A tyrosine sits in the middle of this site on an Actinomycetota glyoxalase, on a strand that offers a binder both backbone hydrogen bonds and an aromatic ring to lean against. The design facing it is a 90-residue minibinder.

Target sequence: MWPTLVYADARAAVDFLVKAFGFVEKALYADGDVVAHAQLDWPGGGGIMLGSPRADSSIAGLPPGVGSVYVVVDDADGLHDRAVAAGAVITQGLRDEDYGSRGFTCRDPEGVFWSFGTYGGE

Starting binder: GPVRLTFAEVGQFMLDYFDDLEAGRVSDAPVAEWSPEDRRDYRAARRLVKRSKRAGKSNREIARLVFSTFPDFFIFHLSNLLIDYLRARQ

Predicted starting complex, target first:
């Protein structure tokens, strides 16, 4: 899966997502202050794409900071501590769910929701 | 490591890549594995770059035209060719 997100400050968003969640930056293409495209890989497969708002984008109606992404992880506790240390705002604390998942939910600096859990979505 | 490029740099690398391809210094063998539609976009992007250079457009303008004309092709295919090209030169 490759969710596509829009950020008002896309350069800062790339740096935060790498630091807080462990995404691996693959590429970033910019025209001045506008990030036309950036790709962040998730270790083990998939990733996200993101950029600055652009009037000529196929998703031009998507406001910056809107989104909710669920990511399957092996170590929710370690990721939780990393995300808090990087400044993520926890909206649902680390906990075990009845359906056999351990996880948490947070928001990045522009308000995108990120949920991390051990449930694989079977 | 990550590849961070301005549009001026993207434009220059596309020009260098296609010049090297024409001279036989690099291969576009991976393009043979692409869909017919993606191969057509590749050829169209190559022509757009050459025409824009002859018309005197800057490297930044060339990159912007390719991205606006072929955004999905740029993101999923051309970017990977350029990344491979850049890394091979380092």
């Amino acid at each position: 899966m490759w969710p596509t997100l829009v950020y008002a400050d896309a350069r800062a968003a790339v740096d935060f997502l790498v630091k807080a969640f462990g995404f691996v930056e693959k590429a970033l293409y910019a025209d001045g202050d506008v990030v036309a495209h950036a790709q962040l890989d998730w270790p083990g497969g998939g990733g996200i794409m993101l950029g600055s708002p652009r009037a000529d984008s196929s998703i031009a109606g998507l406001p910056p900071g809107v989104g909710s992404v669920y990511v399957v992880v092996d170590d929710a506790d370690g990721l939780h501590d990393r995300a808090v240390a990087a400044g993520a705002v926890i909206t649902q604390g680390l906990r075990d769910e009845d359906y056999g998942s351990r996880g948490f939910t947070c928001r990045d600096p522009e308000g995108v929701f990120w949920s991390f859990g051990t449930y694989g979505g079977e | 490591g990550p590849v961070r490029l301005t549009f001026a740099e993207v434009g220059q690398f596309m020009l260098d890549y296609f010049d090297d391809l024409e001279a036989g210094r690099v291969s576009d063998a991976p393009v043979a594995e692409w869909s017919p539609e993606d191969r057509r976009d590749y050829r169209a992007a190559r022509r757009l770059v050459k025409r824009s250079k002859r018309a005197g457009k800057s490297n930044r303008e060339i990159a912007r035209l390719v991205f606006s004309t072929f955004p999905d092709f740029f993101i999923f295919h051309l970017s990977n060719l350029l990344i491979d090209y850049l890394r091979a030169r380092q």

That tyrosine is target Y29. A short binder strand, including V3 and L5, pairs with the target backbone beside it, while binder L5, F74 and S79 contact the tyrosine itself. The binder's helices also reach target D31, A36, H37, M49 and R54. Both the structures and the binding outcomes here are computational predictions, and none has been measured experimentally. Each step is compared with the working design, meaning the best one up to that point.

## Step 1: F13L

Binder F13, in helix 1, has no lasting contact with the target. With leucine there, the design scores level with the start. The leucine makes no steady contact either, so the interface seems indifferent to this hydrophobic swap. F13 stays.

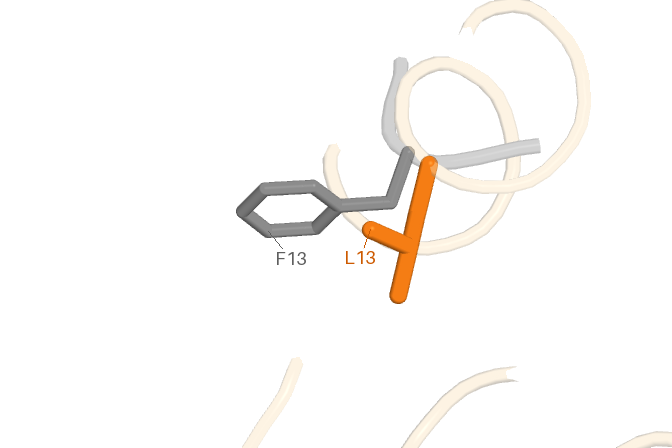
Close-up of F13L, with the old side chain gray and the new one orange; target residues, blue when shown, are too distant to appear. The close-ups each come from a single predicted structure, whose polar contacts are dashed; the text follows the consensus of the predictions, so the two can differ.

## Step 2: V3E

Binder V3 hydrogen bonds through its backbone to the backbone of target K26 and L28. The glutamate variant is predicted to bind worse, and the model cannot place it reliably on the target. Backbone bonds still depend on side chains: β-branched valine favors an extended strand, and glutamate may support that shape less well. Valine is retained.

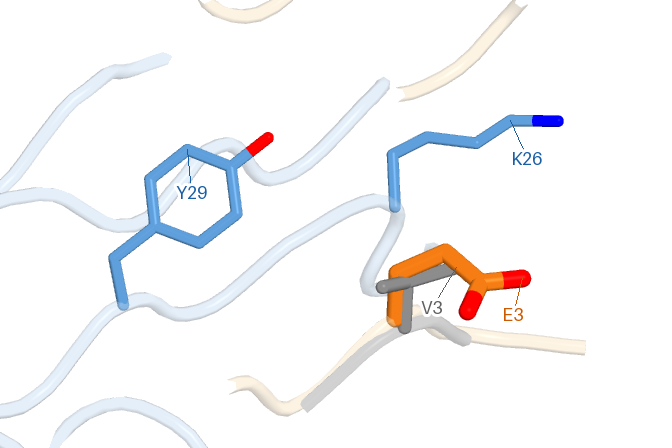
V3E, shown with target K26 and Y29.

## Step 3: D38N

This mutation removes a charge from binder helix 3, where D38 does not engage the target. Predicted binding is essentially unchanged, and D38 stays. N38 also lacks a steady partner. Elsewhere, the hydrogen bond from binder S79 to target Y29 disappears, which suggests that this bond alone is worth little.

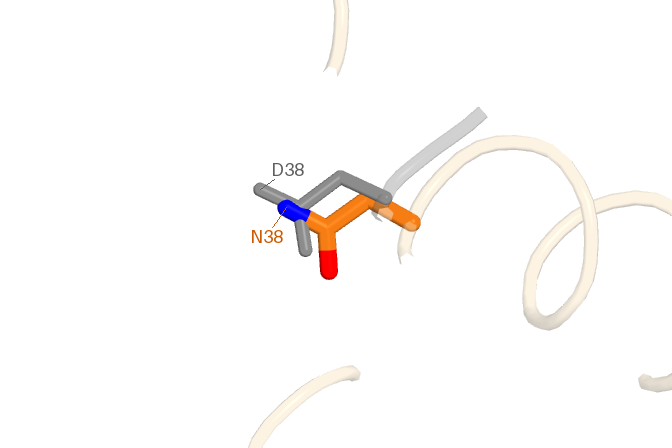
D38N, with no target residue near enough to draw.

## Step 4: S79W

Binder S79, in helix 5, rests against target Y29 and hydrogen bonds to it. Tryptophan scores below the working design and is dropped. No dependable bound arrangement emerges, so the reason is an inference: an indole probably needs more room than there is between this helix and the target strand.

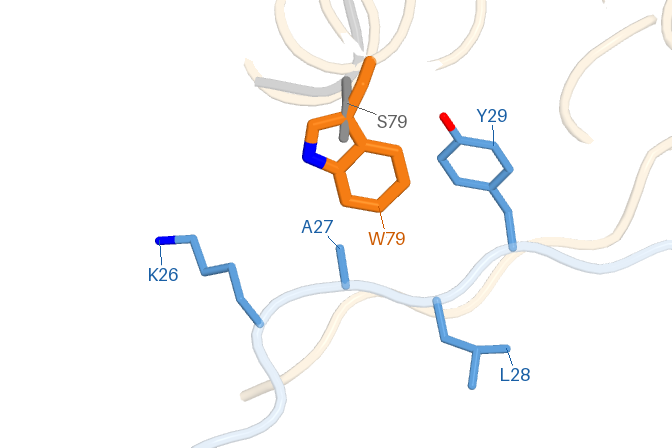
S79W beside target K26, A27, L28 and Y29.

## Step 5: L5F

In the binder strand, L5 pairs with the backbone of target L28 and A30 and lays its side chain on Y29. Phenylalanine here is predicted to bind worse, so leucine stays. The variant's placement is uncertain, leaving no contacts to explain the result. The larger ring may be awkward to seat in the design as it stands.

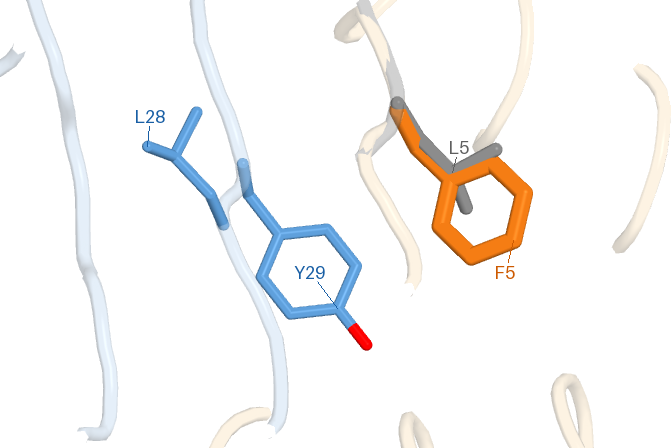
L5F next to target L28 and Y29.

## Step 6: R60E

Binder R60, in helix 4, forms a salt bridge with target D31. Reversing its charge gives a variant that scores below the working design and has no well-defined docking position. The likely cause is that an attraction becomes a repulsion between carboxylates. Arginine is kept.

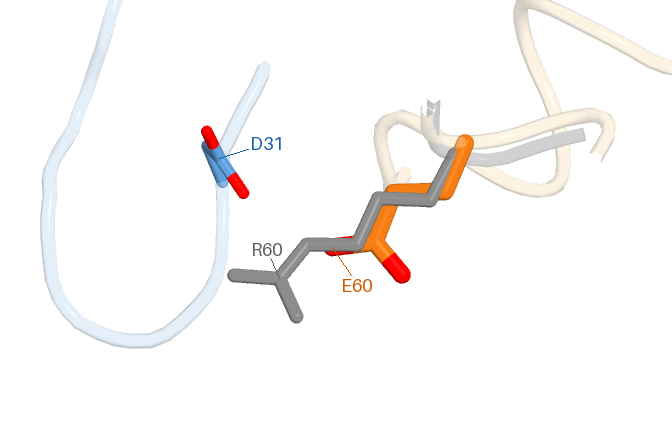
R60E and target D31.

## Step 7: F73S

Binder F73 lies in helix 5 and makes no consistent contact with the target. With serine in its place, the design is predicted to bind far better, and F73S enters the working design.

S73 has no steady target contact either, but the surrounding interface shifts. Binder R64 gains a salt bridge to target D56, binder S68 settles against the same aspartate, and binder F67 trades its packing against target R54 for Y29. Binder R4 loses its contacts with target D15 and L28. Removing the bulky ring may let helices 4 and 5 sit more favorably on the target.

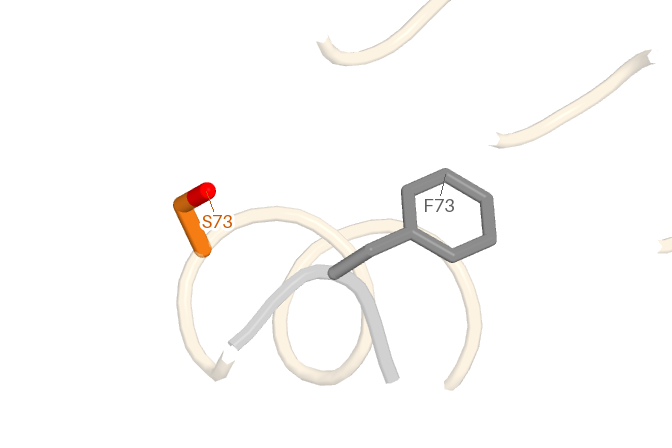
F73S, with the old binder laid onto the new pose and no target residue close enough to show.

## Step 8: F67E

Binder F67, in helix 4, now lies against target Y29 and A36. The glutamate version scores below the working design and is set aside. E67 keeps the contact with A36 but loses Y29. Binder F7 also moves its backbone hydrogen bond from target A30 to D31, and binder R60 no longer packs against D31. A carboxylate is probably a poor substitute for a ring on this largely nonpolar patch.

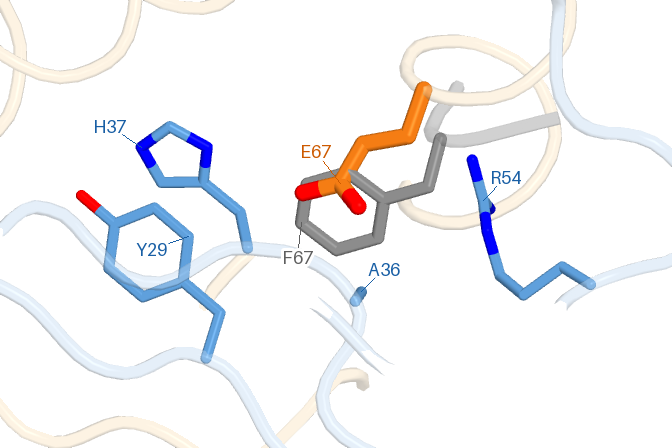
F67E among target Y29, A36, H37 and R54.

## Step 9: S52A

Binder S52 belongs to helix 3 and has no regular partner on the target. Alanine makes no appreciable difference to predicted binding. It adds no contact, and the missing hydroxyl apparently matters little to the interface. The working design keeps serine.

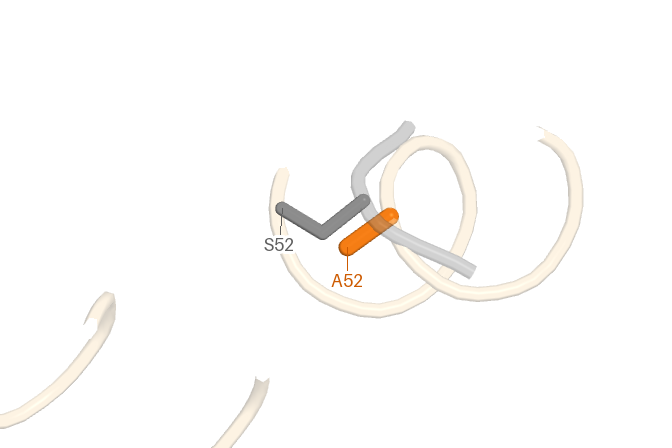
S52A, with no target residue within drawing range.

## Step 10: S79Q

Glutamine replaces the binder serine that touches and hydrogen bonds to target Y29. This variant is predicted to bind far worse, and its position on the target is unresolved. Glutamine can both donate and accept hydrogen bonds, so polarity alone seems insufficient. As with tryptophan, excess size is the likely problem, and S79 stays.

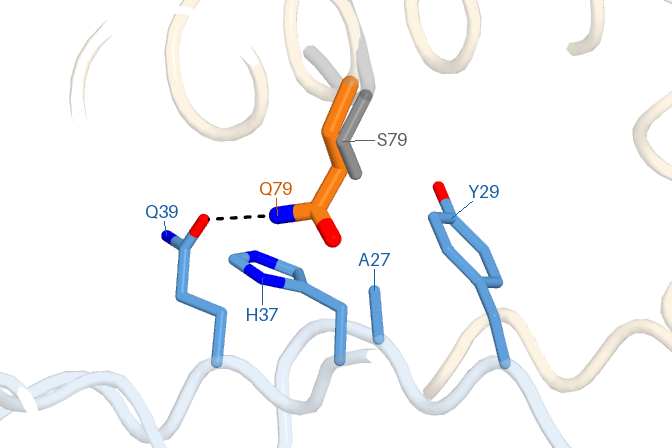
S79Q with target A27, Y29, H37 and Q39.

## Step 11: R4E

In the working design, binder R4 reaches from the strand to form a salt bridge with target E25. The charge reversal scores about the same and is not adopted. E4 sits near the like charge of E25, yet rests against both E25 and target L28. That packing may offset the lost attraction, or solvent may screen the charges.

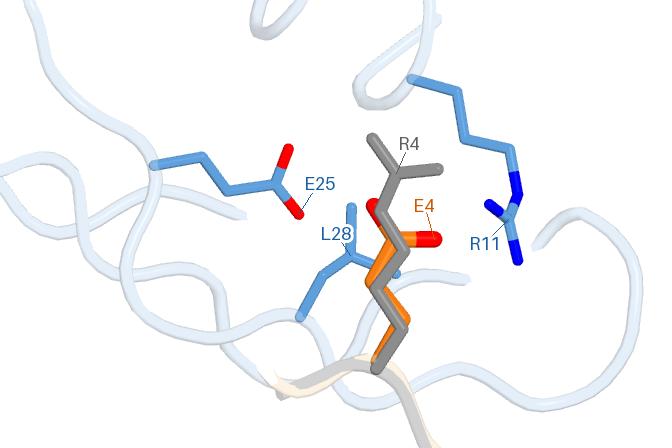
R4E near target R11, E25 and L28.

## Step 12: S79H

Here histidine takes the place of binder S79 against target Y29. The result falls far below the working design, with no trustworthy model of the complex. Tryptophan, glutamine and histidine differ in chemistry but are all larger than serine, which points to a tight space. Size alone does not explain why tryptophan, tried before F73S, shows the smaller drop. Serine remains.

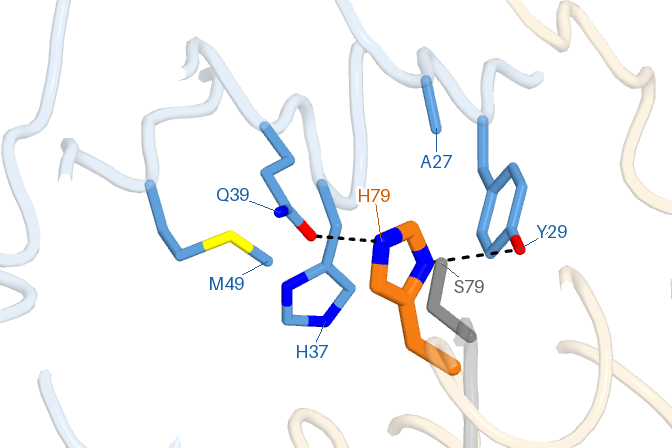
S79H surrounded by target A27, Y29, H37, Q39 and M49.

## Step 13: S73L

Binder S73, introduced in step 7, has no stable contact with the target. With leucine, the design is predicted to bind far worse, so serine is kept. L73 makes no steady contact either, but several changes from step 7 reverse: binder R64 loses target D56, binder F67 loses target Y29, and binder R4 returns to target D15 and L28. Leucine and phenylalanine thus behave alike, suggesting that hydrophobic bulk here alters how the binder sits.

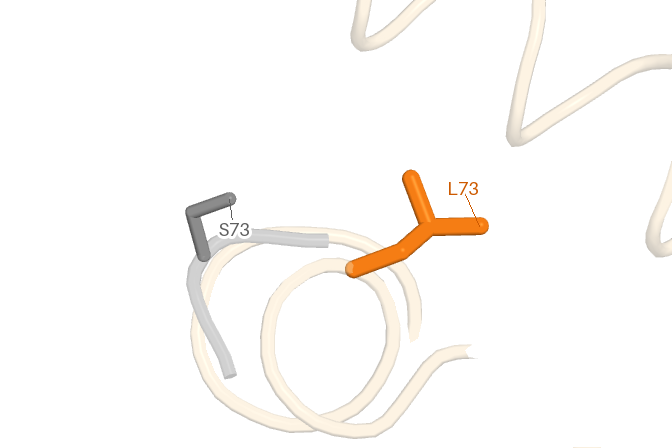
S73L, with the old binder overlaid on the new pose and no target residue near enough to appear.

## Step 14: V10F

Binder V10, in helix 1, touches target Y29 in the working design. Phenylalanine scores above valine, and V10F is carried forward. F10 contacts the same tyrosine, probably covering it more fully with its broad aromatic surface. The gain comes even though binder R60 loses its packing against target D31 and binder D72 loses a hydrogen bond to target T4.

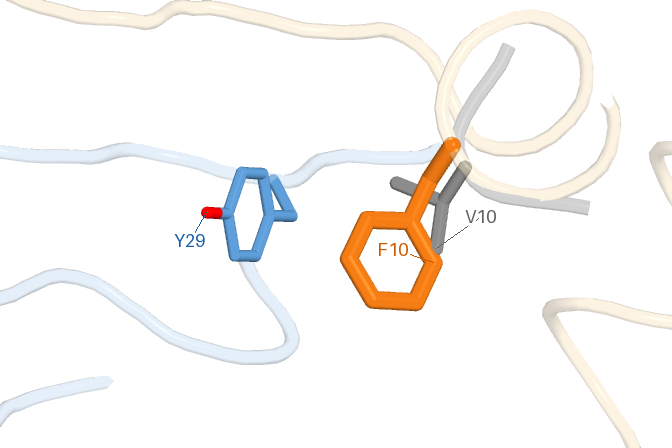
V10F alongside target Y29.

## Step 15: L5F

The mutation from step 5 now goes into a design carrying F73S+V10F, where binder L5 still pairs with target L28 and A30 and touches Y29. This time it scores on a par with the working design, which keeps leucine. F5 preserves both the backbone pairing and the tyrosine contact. A better-seated interface may absorb the larger ring, though neither intervening mutation can be singled out as the cause.

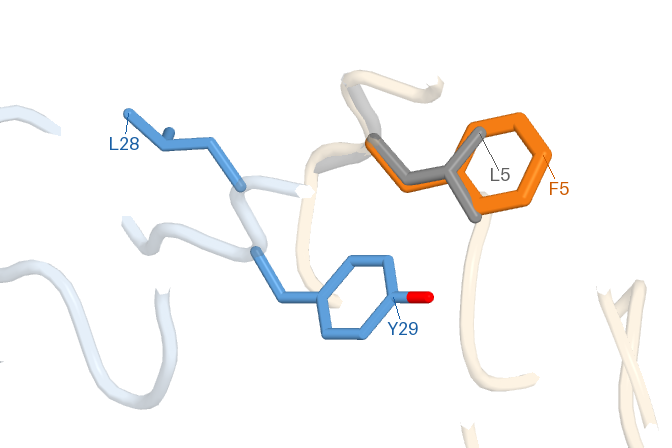
L5F, drawn with target L28 and Y29.

## Step 16: D72T

Binder D72, in helix 5, forms a salt bridge with target R54. Threonine is predicted to bind about equally well and is not taken up. T72 only grazes target T4, M49, S58 and I59. The salt bridge goes, as does a backbone hydrogen bond between binder F67 and R54, so these links appear dispensable.

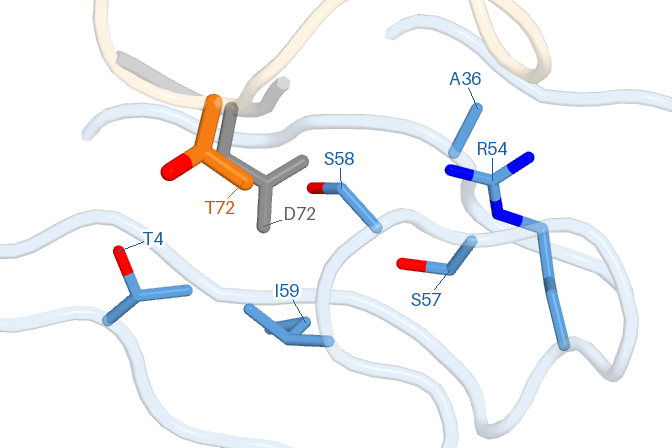
D72T with target T4, A36, R54, S57, S58 and I59.

## What the target wants

The best design overall is F73S+V10F, which is predicted to bind far better than the start and has a confidently modeled interface.

Final binder: GPVRLTFAEFGQFMLDYFDDLEAGRVSDAPVAEWSPEDRRDYRAARRLVKRSKRAGKSNREIARLVFSTFPDSFIFHLSNLLIDYLRARQ

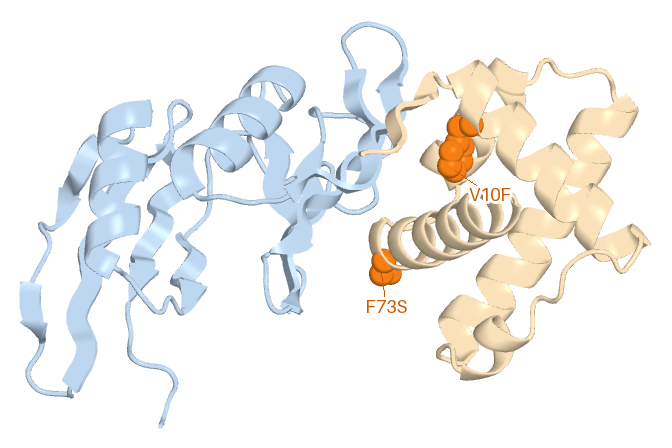
The whole final complex, with the target pale blue, the binder pale orange and the side chains changed by F73S+V10F as orange spheres.

The predictions favor a binder that pairs with the target backbone at K26, L28 and A30, through binder V3, L5 and F7, and then encloses target Y29. Around that tyrosine, phenylalanine is preferred to valine at binder position 10 and to glutamate at 67. Position 79 favors serine, probably more for its small size than for its hydrogen bond. In the binder strand, valine suits position 3, and leucine is the safer choice at 5, where tolerance of phenylalanine depends on the rest of the design.

Helix 5 extends the final interface, with binder I75 on target H37, F76 on target W2, Q39 and M49, N80 hydrogen bonded to target K26 and Q39, and I83 against target K26. These positions were not varied, so their preferences are unknown. Among the charge pairs tested, the models favor keeping binder R60 opposite target D31, while the salt bridges from binder R4 and D72 can go at little predicted cost.

The predictions argue against glutamate at binder positions 3, 60 and 67, against larger side chains at 79, and against hydrophobic bulk at 73, where a small polar serine is strongly favored despite making no steady contact with the target.